# Replacements in a minibinder against YbeY

The target is endoribonuclease YbeY from Halorhodospira halophila.

Target sequence: MSELELAFQHVAGASAPEAERVQAWLEPVFEAHGRGGELTVRIVDEDESRALNRDYRGRDKPTNVLSFPCELPPGLPAEAAQILGDLVVCAPVVAREAAEQGKPEADHWAHMLVHGALHLLGYDHEDPAQAERMEAEERRILAALGVPDPYQER

Starting binder sequence: DSGFSPEEYRERMLAFIKRLKFEAKVMGQSDAEAEFEDLIKELEKAKSRSEFLAIGIRAFELNKEVRKEYKKEQLEKEEDDQ

Here is the predicted structure of the unmutated complex.
């Protein structure tokens, strides 16, 4: 099966899980979908998250995770399909949300990374049916990782 | 590519190359980042599907070198940490 190759970048001073842990959380997502390849994860501060969120989503505020899927133009070499895309995670937002929700920070990191990875695979939550499908997949993968259902109250 | 107009194909190729430039930035490879910017400028001046594709292939080959260099740097860090 294809393997996940992680490029992990970490803004100086940001508190984040180690690359090996991030790899372990993400591998089941791509394995469950028969996908492997090259993924970039960048851990950023609020200023960088805000700039990216504004530039790409039109929202001038930081956010927990941004997913940038890679749409391949036709005619490129087949191996270009190994490019899975990018995840940009704002460490301060993840930490704040975990505290607000009363959950272990590691559980929230796992959820945000799984959520972002499913977006790279084409999942969305624009309508209730899409949202239900995506949340079900998130719960299934997180349960296999030992992470409590993030969609249960507190 | 036969389902896309030349303008649509260029736009898809532009988005692709901009993403690869971002990845080079994230991996700390400023020389490669600048090379991607040059490819973007070439794409903006190009007129034909074959030119768009050729530029895209060059961008993909540059990305392979970016990731190869990144992996080399990570292996060196692991050795230094032992």
């Amino acid at each position: 099966m294809s393997e996940l190759e992680l490029a992990f970048q970490h803004v100086a001073g940001a508190s984040a899980p180690e690359a090996e842990r991030v790899q372990a959380w993400l591998e089941p997502v791509f394995e469950a979908h028969g996908r492997g390849g090259e993924l970039t994860v960048r851990i950023v501060d609020e200023d960088e998250s805000r700039a990216l969120n504004r530039d790409y989503r039109g929202r001038d505020k930081p956010t927990n995770v941004l997913s940038f899927p890679c749409e391949l133009p036709p005619g490129l070499p087949a191996e270009a399909a190994q490019i899975l895309g990018d995840l940009v995670v704002c460490a301060p937002v993840v930490a704040r949300e975990a505290a607000e929700q009363g959950k272990p920070e590691a559980d929230h990191w796992a959820h945000m990374l799984v959520h972002g990875a499913l977006h790279l695979l084409g999942y969305d939550h624009e309508d209730p049916a899409q949202a239900e499908r995506m949340e079900a997949e998130e719960r299934r993968i997180l349960a296999a990782l030992g992470v409590p259902d993030p969609y249960q109250e507190r | 590519d036969s389902g896309f107009s030349p303008e649509e194909y260029r736009e898809r190729m532009l988005a692709f190359i901009k993403r690869l430039k971002f990845e080079a930035k994230v991996m700390g490879q400023s020389d490669a980042e600048a090379e991607f910017e040059d490819l973007i400028k070439e794409l903006e001046k190009a007129k034909s599907r074959s030119e768009f594709l050729a530029i895209g292939i060059r961008a993909f080959e540059l990305n392979k070198e970016v990731r190869k260099e990144y992996k080399k740097e990570q292996l060196e860090k692991e050795e230094d940490d032992q």

All structures and binding outcomes here are computed predictions, not measurements.

## Glu23Gln + Gly28Gln + Arg67Lys

Binder Glu23 sits near the like-charged target Asp86, Gly28 makes no steady contact, and Arg67 engages target Glu38 and Thr40. Do these replacements tighten or loosen binding?

Prediction: Tightened, by the look of it, and this becomes the baseline. Gln23 hydrogen-bonds to Asp86, Gln28 grazes target Gln9, and Lys67 keeps only the Glu38 salt bridge. Relief of charge repulsion is a plausible reason, though no replacement is tested alone.

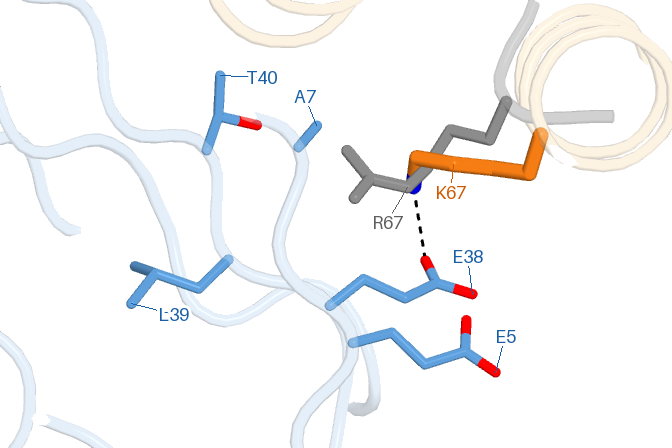
Arg67Lys near target Glu38 and Thr40, with the old side chain gray, the new one orange and target residues blue. Only one of the repeated predictions is pictured each time, with dashes for its possible hydrogen bonds; some don't hold up in repeat predictions, and the text doesn't count them.

## Leu53Ala + Tyr70His

In the binder's third helix, Leu53 rests against target Gly75 and Leu76, and Tyr70 against target Ala7. What consequence does this pair have?

Prediction: Binding becomes weaker, so the baseline stays. Ala53 has no steady contact, and His70 only brushes Ala7 and target Gln9. Both smaller side chains probably leave surface uncovered.

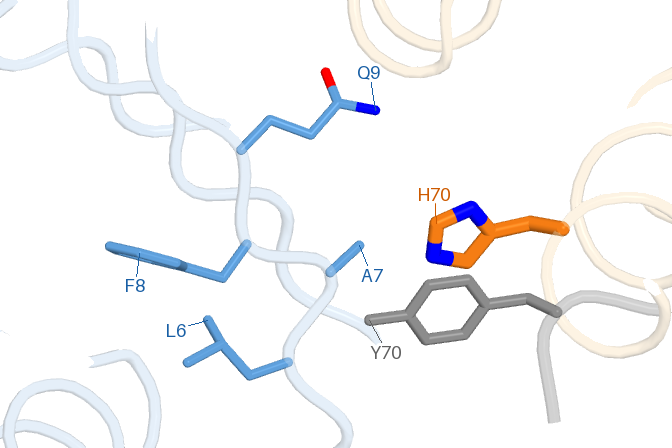
Tyr70His beside target Ala7, Phe8 and Gln9.

## Phe22Tyr + Phe60Tyr

Binder Phe22 lies on target Asp86 and Val88, while Phe60 covers target Pro77, Glu79, Ala80 and Ile83. What's the verdict on adding two hydroxyls?

Prediction: Unfavourable, with weaker binding; neither is kept. Tyr22 trades its partners for a hydrogen bond and packing with target Arg42. Tyr60 loses Ile83, and binder Lys64 loses its salt bridge to Glu79. The new polar contact apparently cannot repay these losses.

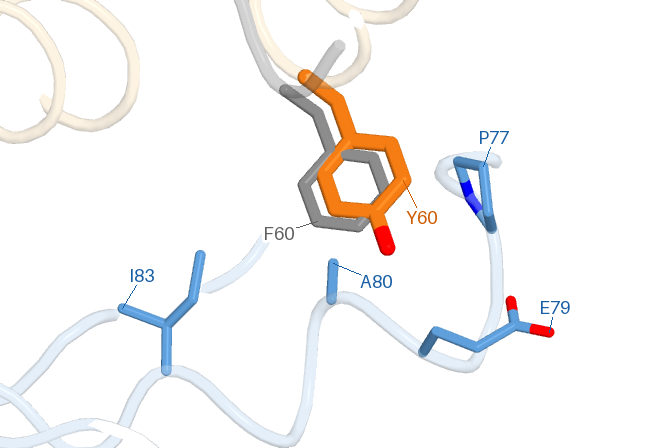
Phe60Tyr with target Pro77, Glu79, Ala80 and Ile83.

## Leu53Ile + Ile57Leu

Binder Leu53 contacts target Gly75 and Leu76, and Ile57 skims target Leu76 and Pro77. Does exchanging these isomers tighten or loosen binding?

Prediction: Loosened greatly, it appears, and the pair is dropped. Leu57 settles against Leu76 and Pro77, but Ile53 only grazes the target loop. Branching nearer the backbone may fit poorly at 53.

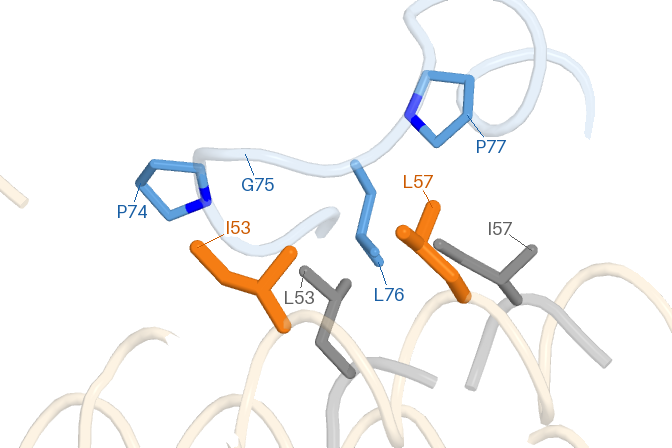
Leu53Ile + Ile57Leu along target Pro74 to Pro77.

## Phe4Val + Leu20Met

Phe4, in the binder's opening loop, leans on target Pro74, and Leu20, in the first helix, just reaches target Ile83. How do these replacements affect binding?

Prediction: Binding becomes much weaker; the baseline stands. Neither new residue holds a steady contact, and binder Phe60 slips off Ile83. Losing a ring against proline may hurt, as may disturbed packing around 20.

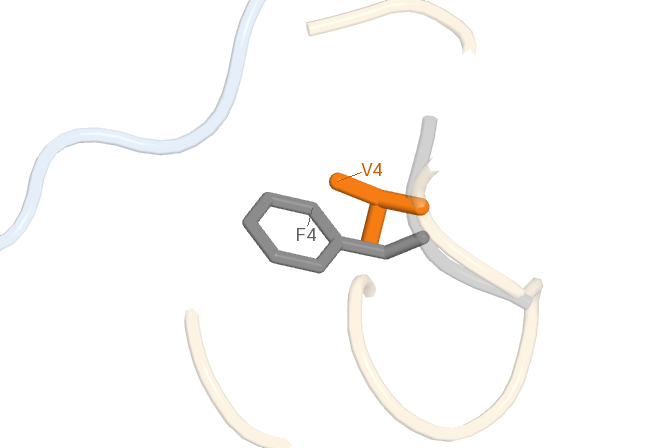
Phe4Val, with the old binder laid onto the new pose and no target residue close enough to draw.

## Phe16Ile + Phe60Val

Binder Phe16 spans target Cys70, Leu72, Pro73 and Leu76, and Phe60 covers target Pro77, Glu79, Ala80 and Ile83. What's the verdict on aliphatic side chains here?

Prediction: Very unfavourable, with far weaker binding, so both are discarded. Ile16 retains only Cys70 and Leu72, and Val60 only Glu79 and Ala80. Hydrophobicity without the rings' reach seems insufficient.

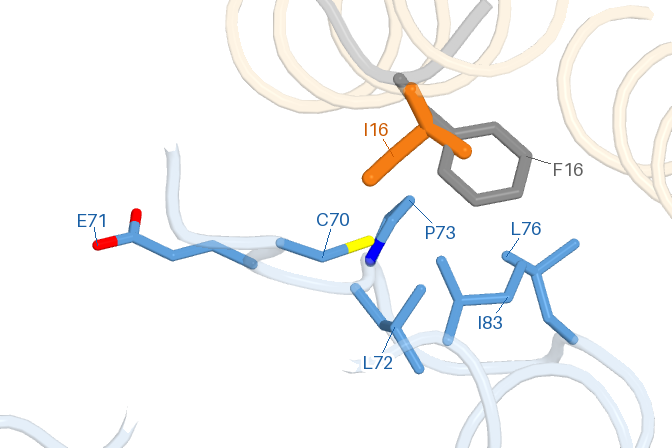
Phe16Ile among target Cys70, Leu72, Pro73 and Leu76.

## Phe22Met + Lys64Glu

Binder Phe22 touches target Asp86 and Val88, and Lys64 forms a salt bridge with target Glu79. Is binding tightened or loosened?

Prediction: Sharply loosened, by the look of it; the baseline is unchanged. Met22 loses Val88, while Glu64 gives up the bridge and sits near target Glu38. Turning attraction into repulsion likely adds to the packing loss.

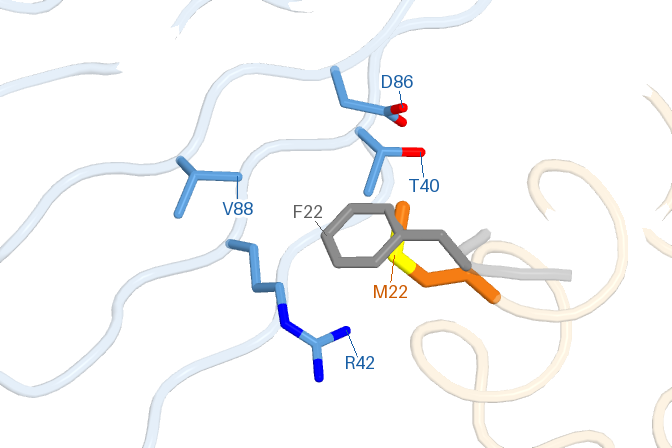
Phe22Met near target Asp86 and Val88.

## Arg12Tyr + Leu53Lys

Binder Arg12 pairs with target Glu71, and Leu53 lies against target Gly75 and Leu76. What follows from replacing both?

Prediction: Binding becomes much weaker, and neither carries forward. Tyr12 lies along target Glu71 to Pro74 but cannot form the salt bridge, and Lys53 keeps only Gly75. A charge beside this nonpolar loop may be costly.

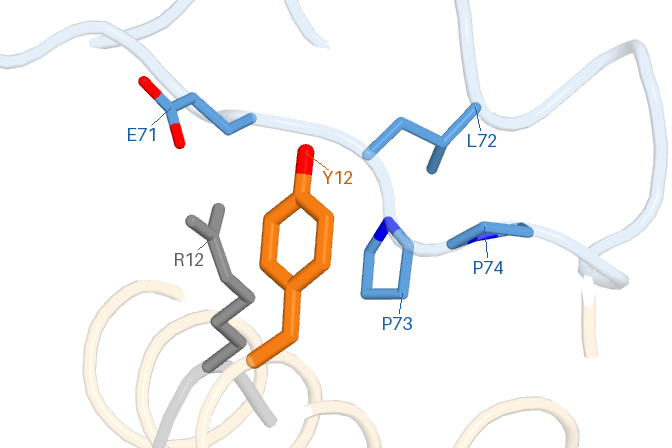
Arg12Tyr along target Glu71 to Pro74.

## Arg19Val + Leu20Arg

Binder Arg19 contacts target Phe68 and forms a salt bridge with target Asp86, while Leu20 grazes target Ile83. What's the verdict on moving the arginine along by one?

Prediction: Strongly unfavourable, with much weaker binding; the baseline holds. Arg20 takes over the bridge, but Val19 hardly reaches Asp86 and binder Phe22 loses it. Preserving the charge pair apparently does not make up for altered packing.

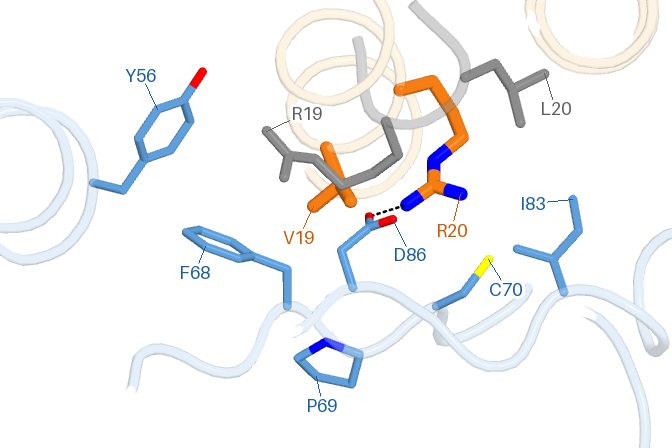
Arg19Val + Leu20Arg near target Phe68, Ile83 and Asp86.

## Leu20Gln + Tyr70Lys

Binder Leu20 lightly touches target Ile83, and Tyr70 rests on target Ala7. Do polar replacements tighten or loosen binding?

Prediction: Loosened a great deal, seemingly, so they are set aside. Gln20 still grazes Ile83, but Lys70 has no steady partner, and binder Arg19, Phe60 and Lys64 each lose a contact. Leu20 may help position its neighbours.

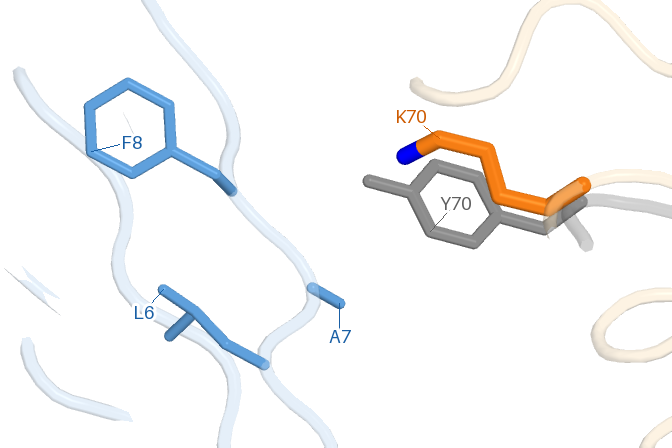
Tyr70Lys beside target Leu6, Ala7 and Phe8.

## Val26Ile + Gly56Tyr

Binder Val26 nestles against target Gln9, Thr40 and Arg42, and binder Gly56 barely meets target Leu76. What consequence does extra bulk have?

Prediction: Binding looks much weaker, and the pair is not kept. The complex cannot be placed reliably, so the new contacts are unknown. Crowding at either site is only a guess.

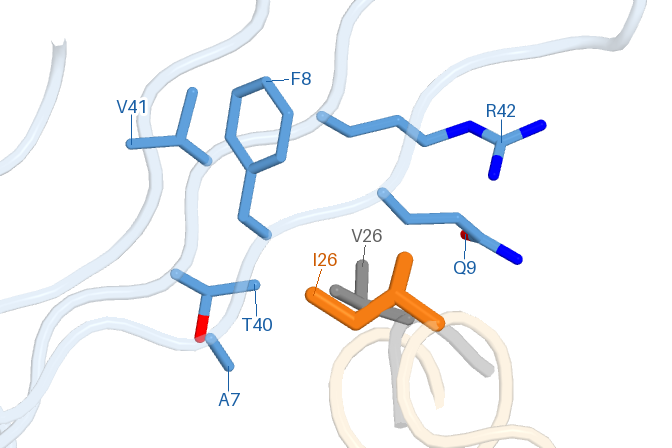
Val26Ile near target Gln9, Thr40 and Arg42, with the variant laid onto the earlier design's pose.

## Phe36Tyr + Glu69Gln

Neither Phe36, in the binder's second helix, nor Glu69, in its third, steadily touches the target. What's the verdict on replacing them?

Prediction: Favourable: binding improves, giving a new baseline. Tyr36 and Gln69 make no steady target contact either, so the contacts do not explain the gain.

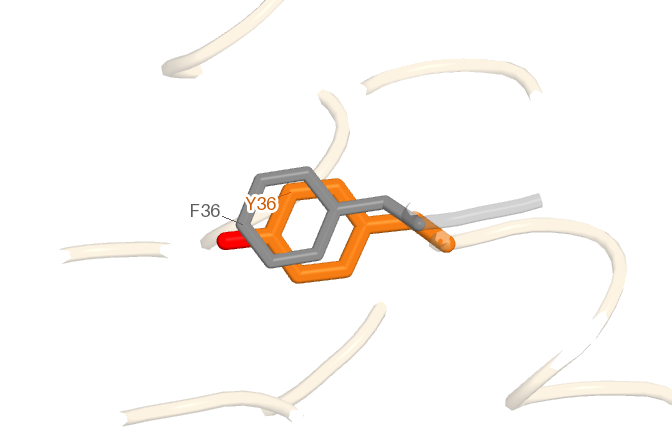
Phe36Tyr, with no target residue close enough to draw.

## Phe4Tyr + Tyr9Asn + Phe22Glu

Binder Phe4 touches target Pro74. Tyr9 lies on target Pro73 and Pro74, hydrogen-bonding to the latter's backbone, and Phe22 contacts target Arg42, Asp86 and Val88. Is binding tightened or loosened?

Prediction: Greatly loosened, by the look of it; the baseline remains. Tyr4 keeps Pro74, but Asn9 only brushes it and Glu22 has no steady partner. The two lost rings are the likeliest cause.

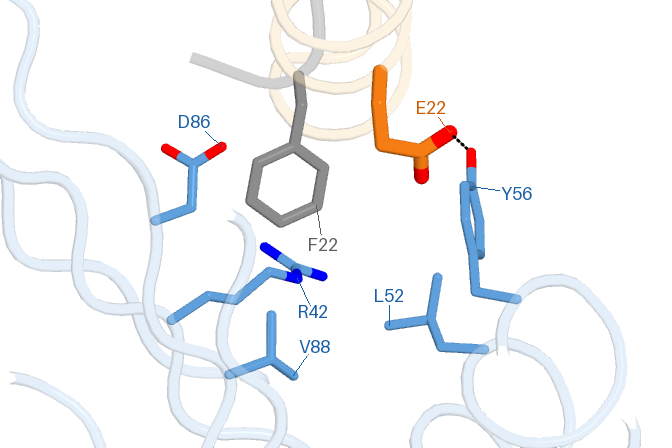
Phe22Glu near target Arg42, Asp86 and Val88.

## Ser2Leu + Leu20Lys

Binder Ser2 touches target Pro74, and Leu20 skims target Ile83. What do these replacements do to binding?

Prediction: Binding becomes much weaker, and both are dropped. Leu2 leaves Pro74, Lys20 still skims Ile83, and binder Phe16, Leu53 and Phe60 each lose a contact. This again suggests a supporting role for Leu20, though it is never replaced alone.

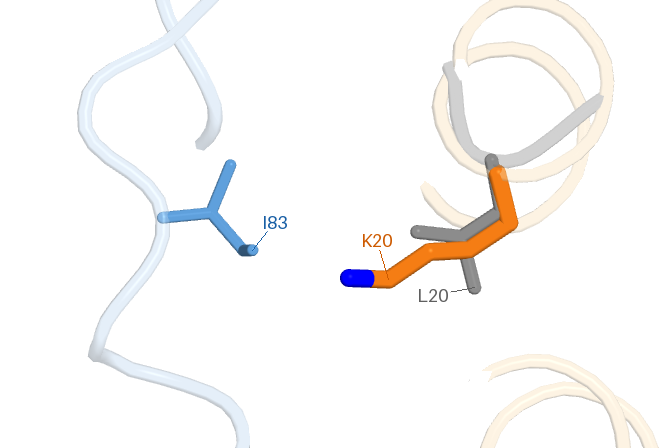
Leu20Lys beside target Ile83.

## Lys25Leu + Lys67Arg

Binder Lys25 sits near the like-charged target Arg42, and Lys67 forms a salt bridge with target Glu38. What's the verdict?

Prediction: Favourable, with stronger binding, and this becomes the baseline. Leu25 lies against Arg42, while the restored Arg67 keeps the bridge and regains its hydrogen bond to target Thr40. Less repulsion and the extra bond may both help.

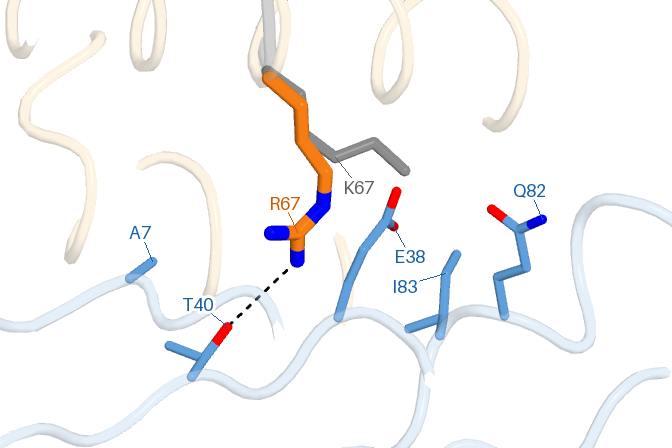
Lys67Arg near target Glu38 and Thr40.

## Phe16Tyr + Met27Ile + Phe60Tyr

Binder Phe16 and Phe60 both cover the target's loop region and reach its Ile83, while Met27 touches target Ala7. Does this trio tighten or loosen binding?

Prediction: Loosened heavily, it seems, so none is kept. Both tyrosines lose Ile83, and Ile27 shifts to target Thr40. Hydroxyls probably suit this nonpolar patch poorly, consistent with the earlier Tyr60.

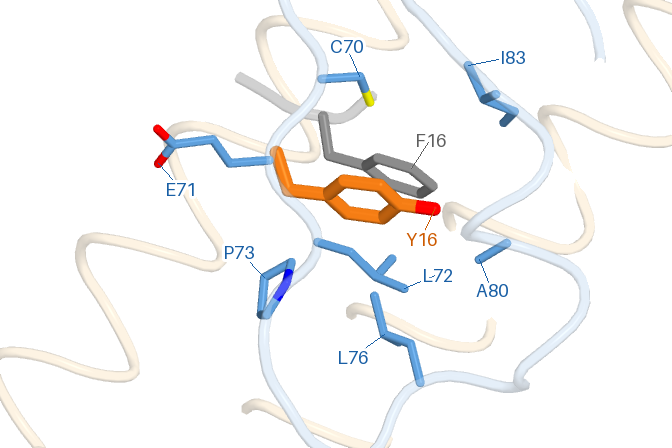
Phe16Tyr among target Cys70, Leu72, Pro73, Leu76 and Ile83.

## Met13Val + Ile57Leu

Binder Met13 contacts target Pro73 and Leu76, and Ile57 grazes target Leu76 and Pro77. What consequence does this pair have?

Prediction: Essentially none; binding is about the same and the baseline stays. Val13 loses Leu76, while Leu57 sits more fully on Leu76 and Pro77, perhaps compensating. This points to Ile53 as the likelier problem when Leu57 appeared before.

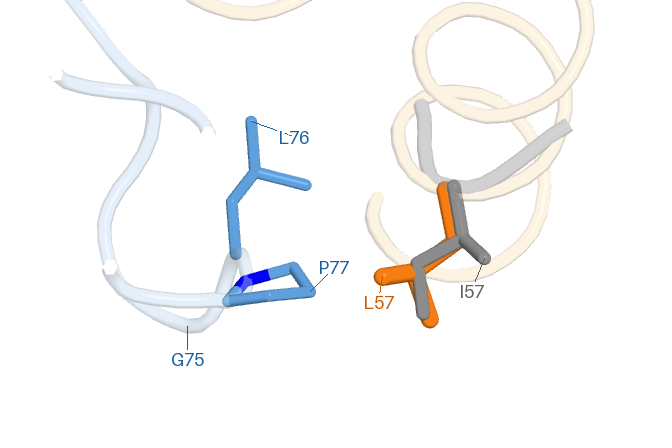
Ile57Leu beside target Leu76 and Pro77.

## Arg19Gln + Leu53Asn

Binder Arg19 contacts target Phe68 and Cys70 and pairs with target Asp86, while Leu53 rests on target Gly75 and Leu76. What's the verdict on two amides?

Prediction: Neutral, with binding about unchanged, so the baseline is retained. Gln19 hydrogen-bonds to Asp86 and the Phe68 backbone, and Asn53 to the Gly75 backbone. These bonds may substitute for the lost salt bridge and packing.

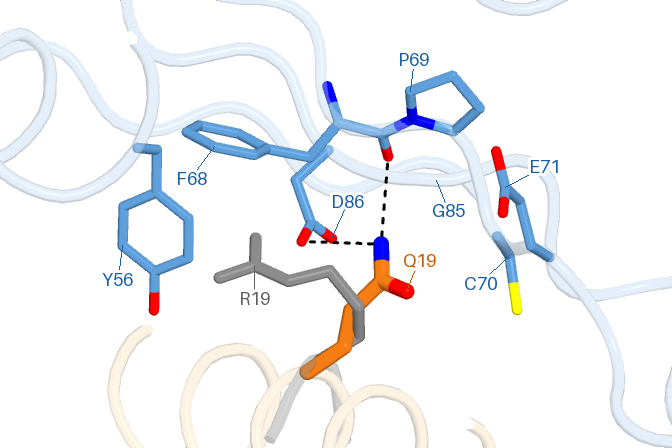
Arg19Gln near target Phe68, Cys70 and Asp86.

## The best design

The best design carries Glu23Gln + Lys25Leu + Gly28Gln + Phe36Tyr + Glu69Gln, with Arg67 back in place. It is predicted to bind far better than the start, with a confidently modelled interface.

Final binder sequence: DSGFSPEEYRERMLAFIKRLKFQALVMQQSDAEAEYEDLIKELEKAKSRSEFLAIGIRAFELNKEVRKQYKKEQLEKEEDDQ

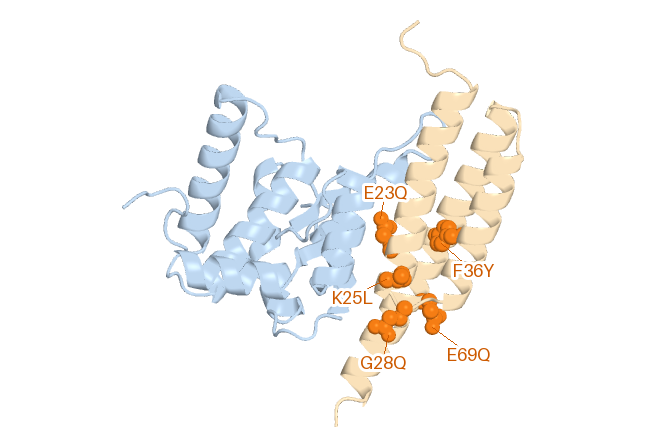
The final complex, with the target pale blue, the binder pale orange and side chains that differ from the start as orange spheres.

## What does this target want from a binder?

The predictions favour rings over the target's proline-rich stretch from Cys70 to Ile83: binder Phe4, Tyr9, Phe16 and Phe60. Leu53 suits the edge of this patch, where a backbone-bonding asparagine also seems tolerated. Against the target's strands, they favour binder Phe22, Val26 and Tyr70, with Leu20 as probable support.

Around that packing, they favour positive binder residues facing target acids: Arg12 with Glu71, Lys64 with Glu79, Arg67 with Glu38 and Lys71 with Glu5. Target Asp86 suits arginine or glutamine at binder position 19 and neutral Gln23, while target Arg42 suits uncharged Leu25.

The predictions argue against like charges across the interface, shrinking the rings, adding hydroxyls at 16, 22 or 60, and replacing Leu20. Because every round combines replacements, these preferences for single positions remain inferences.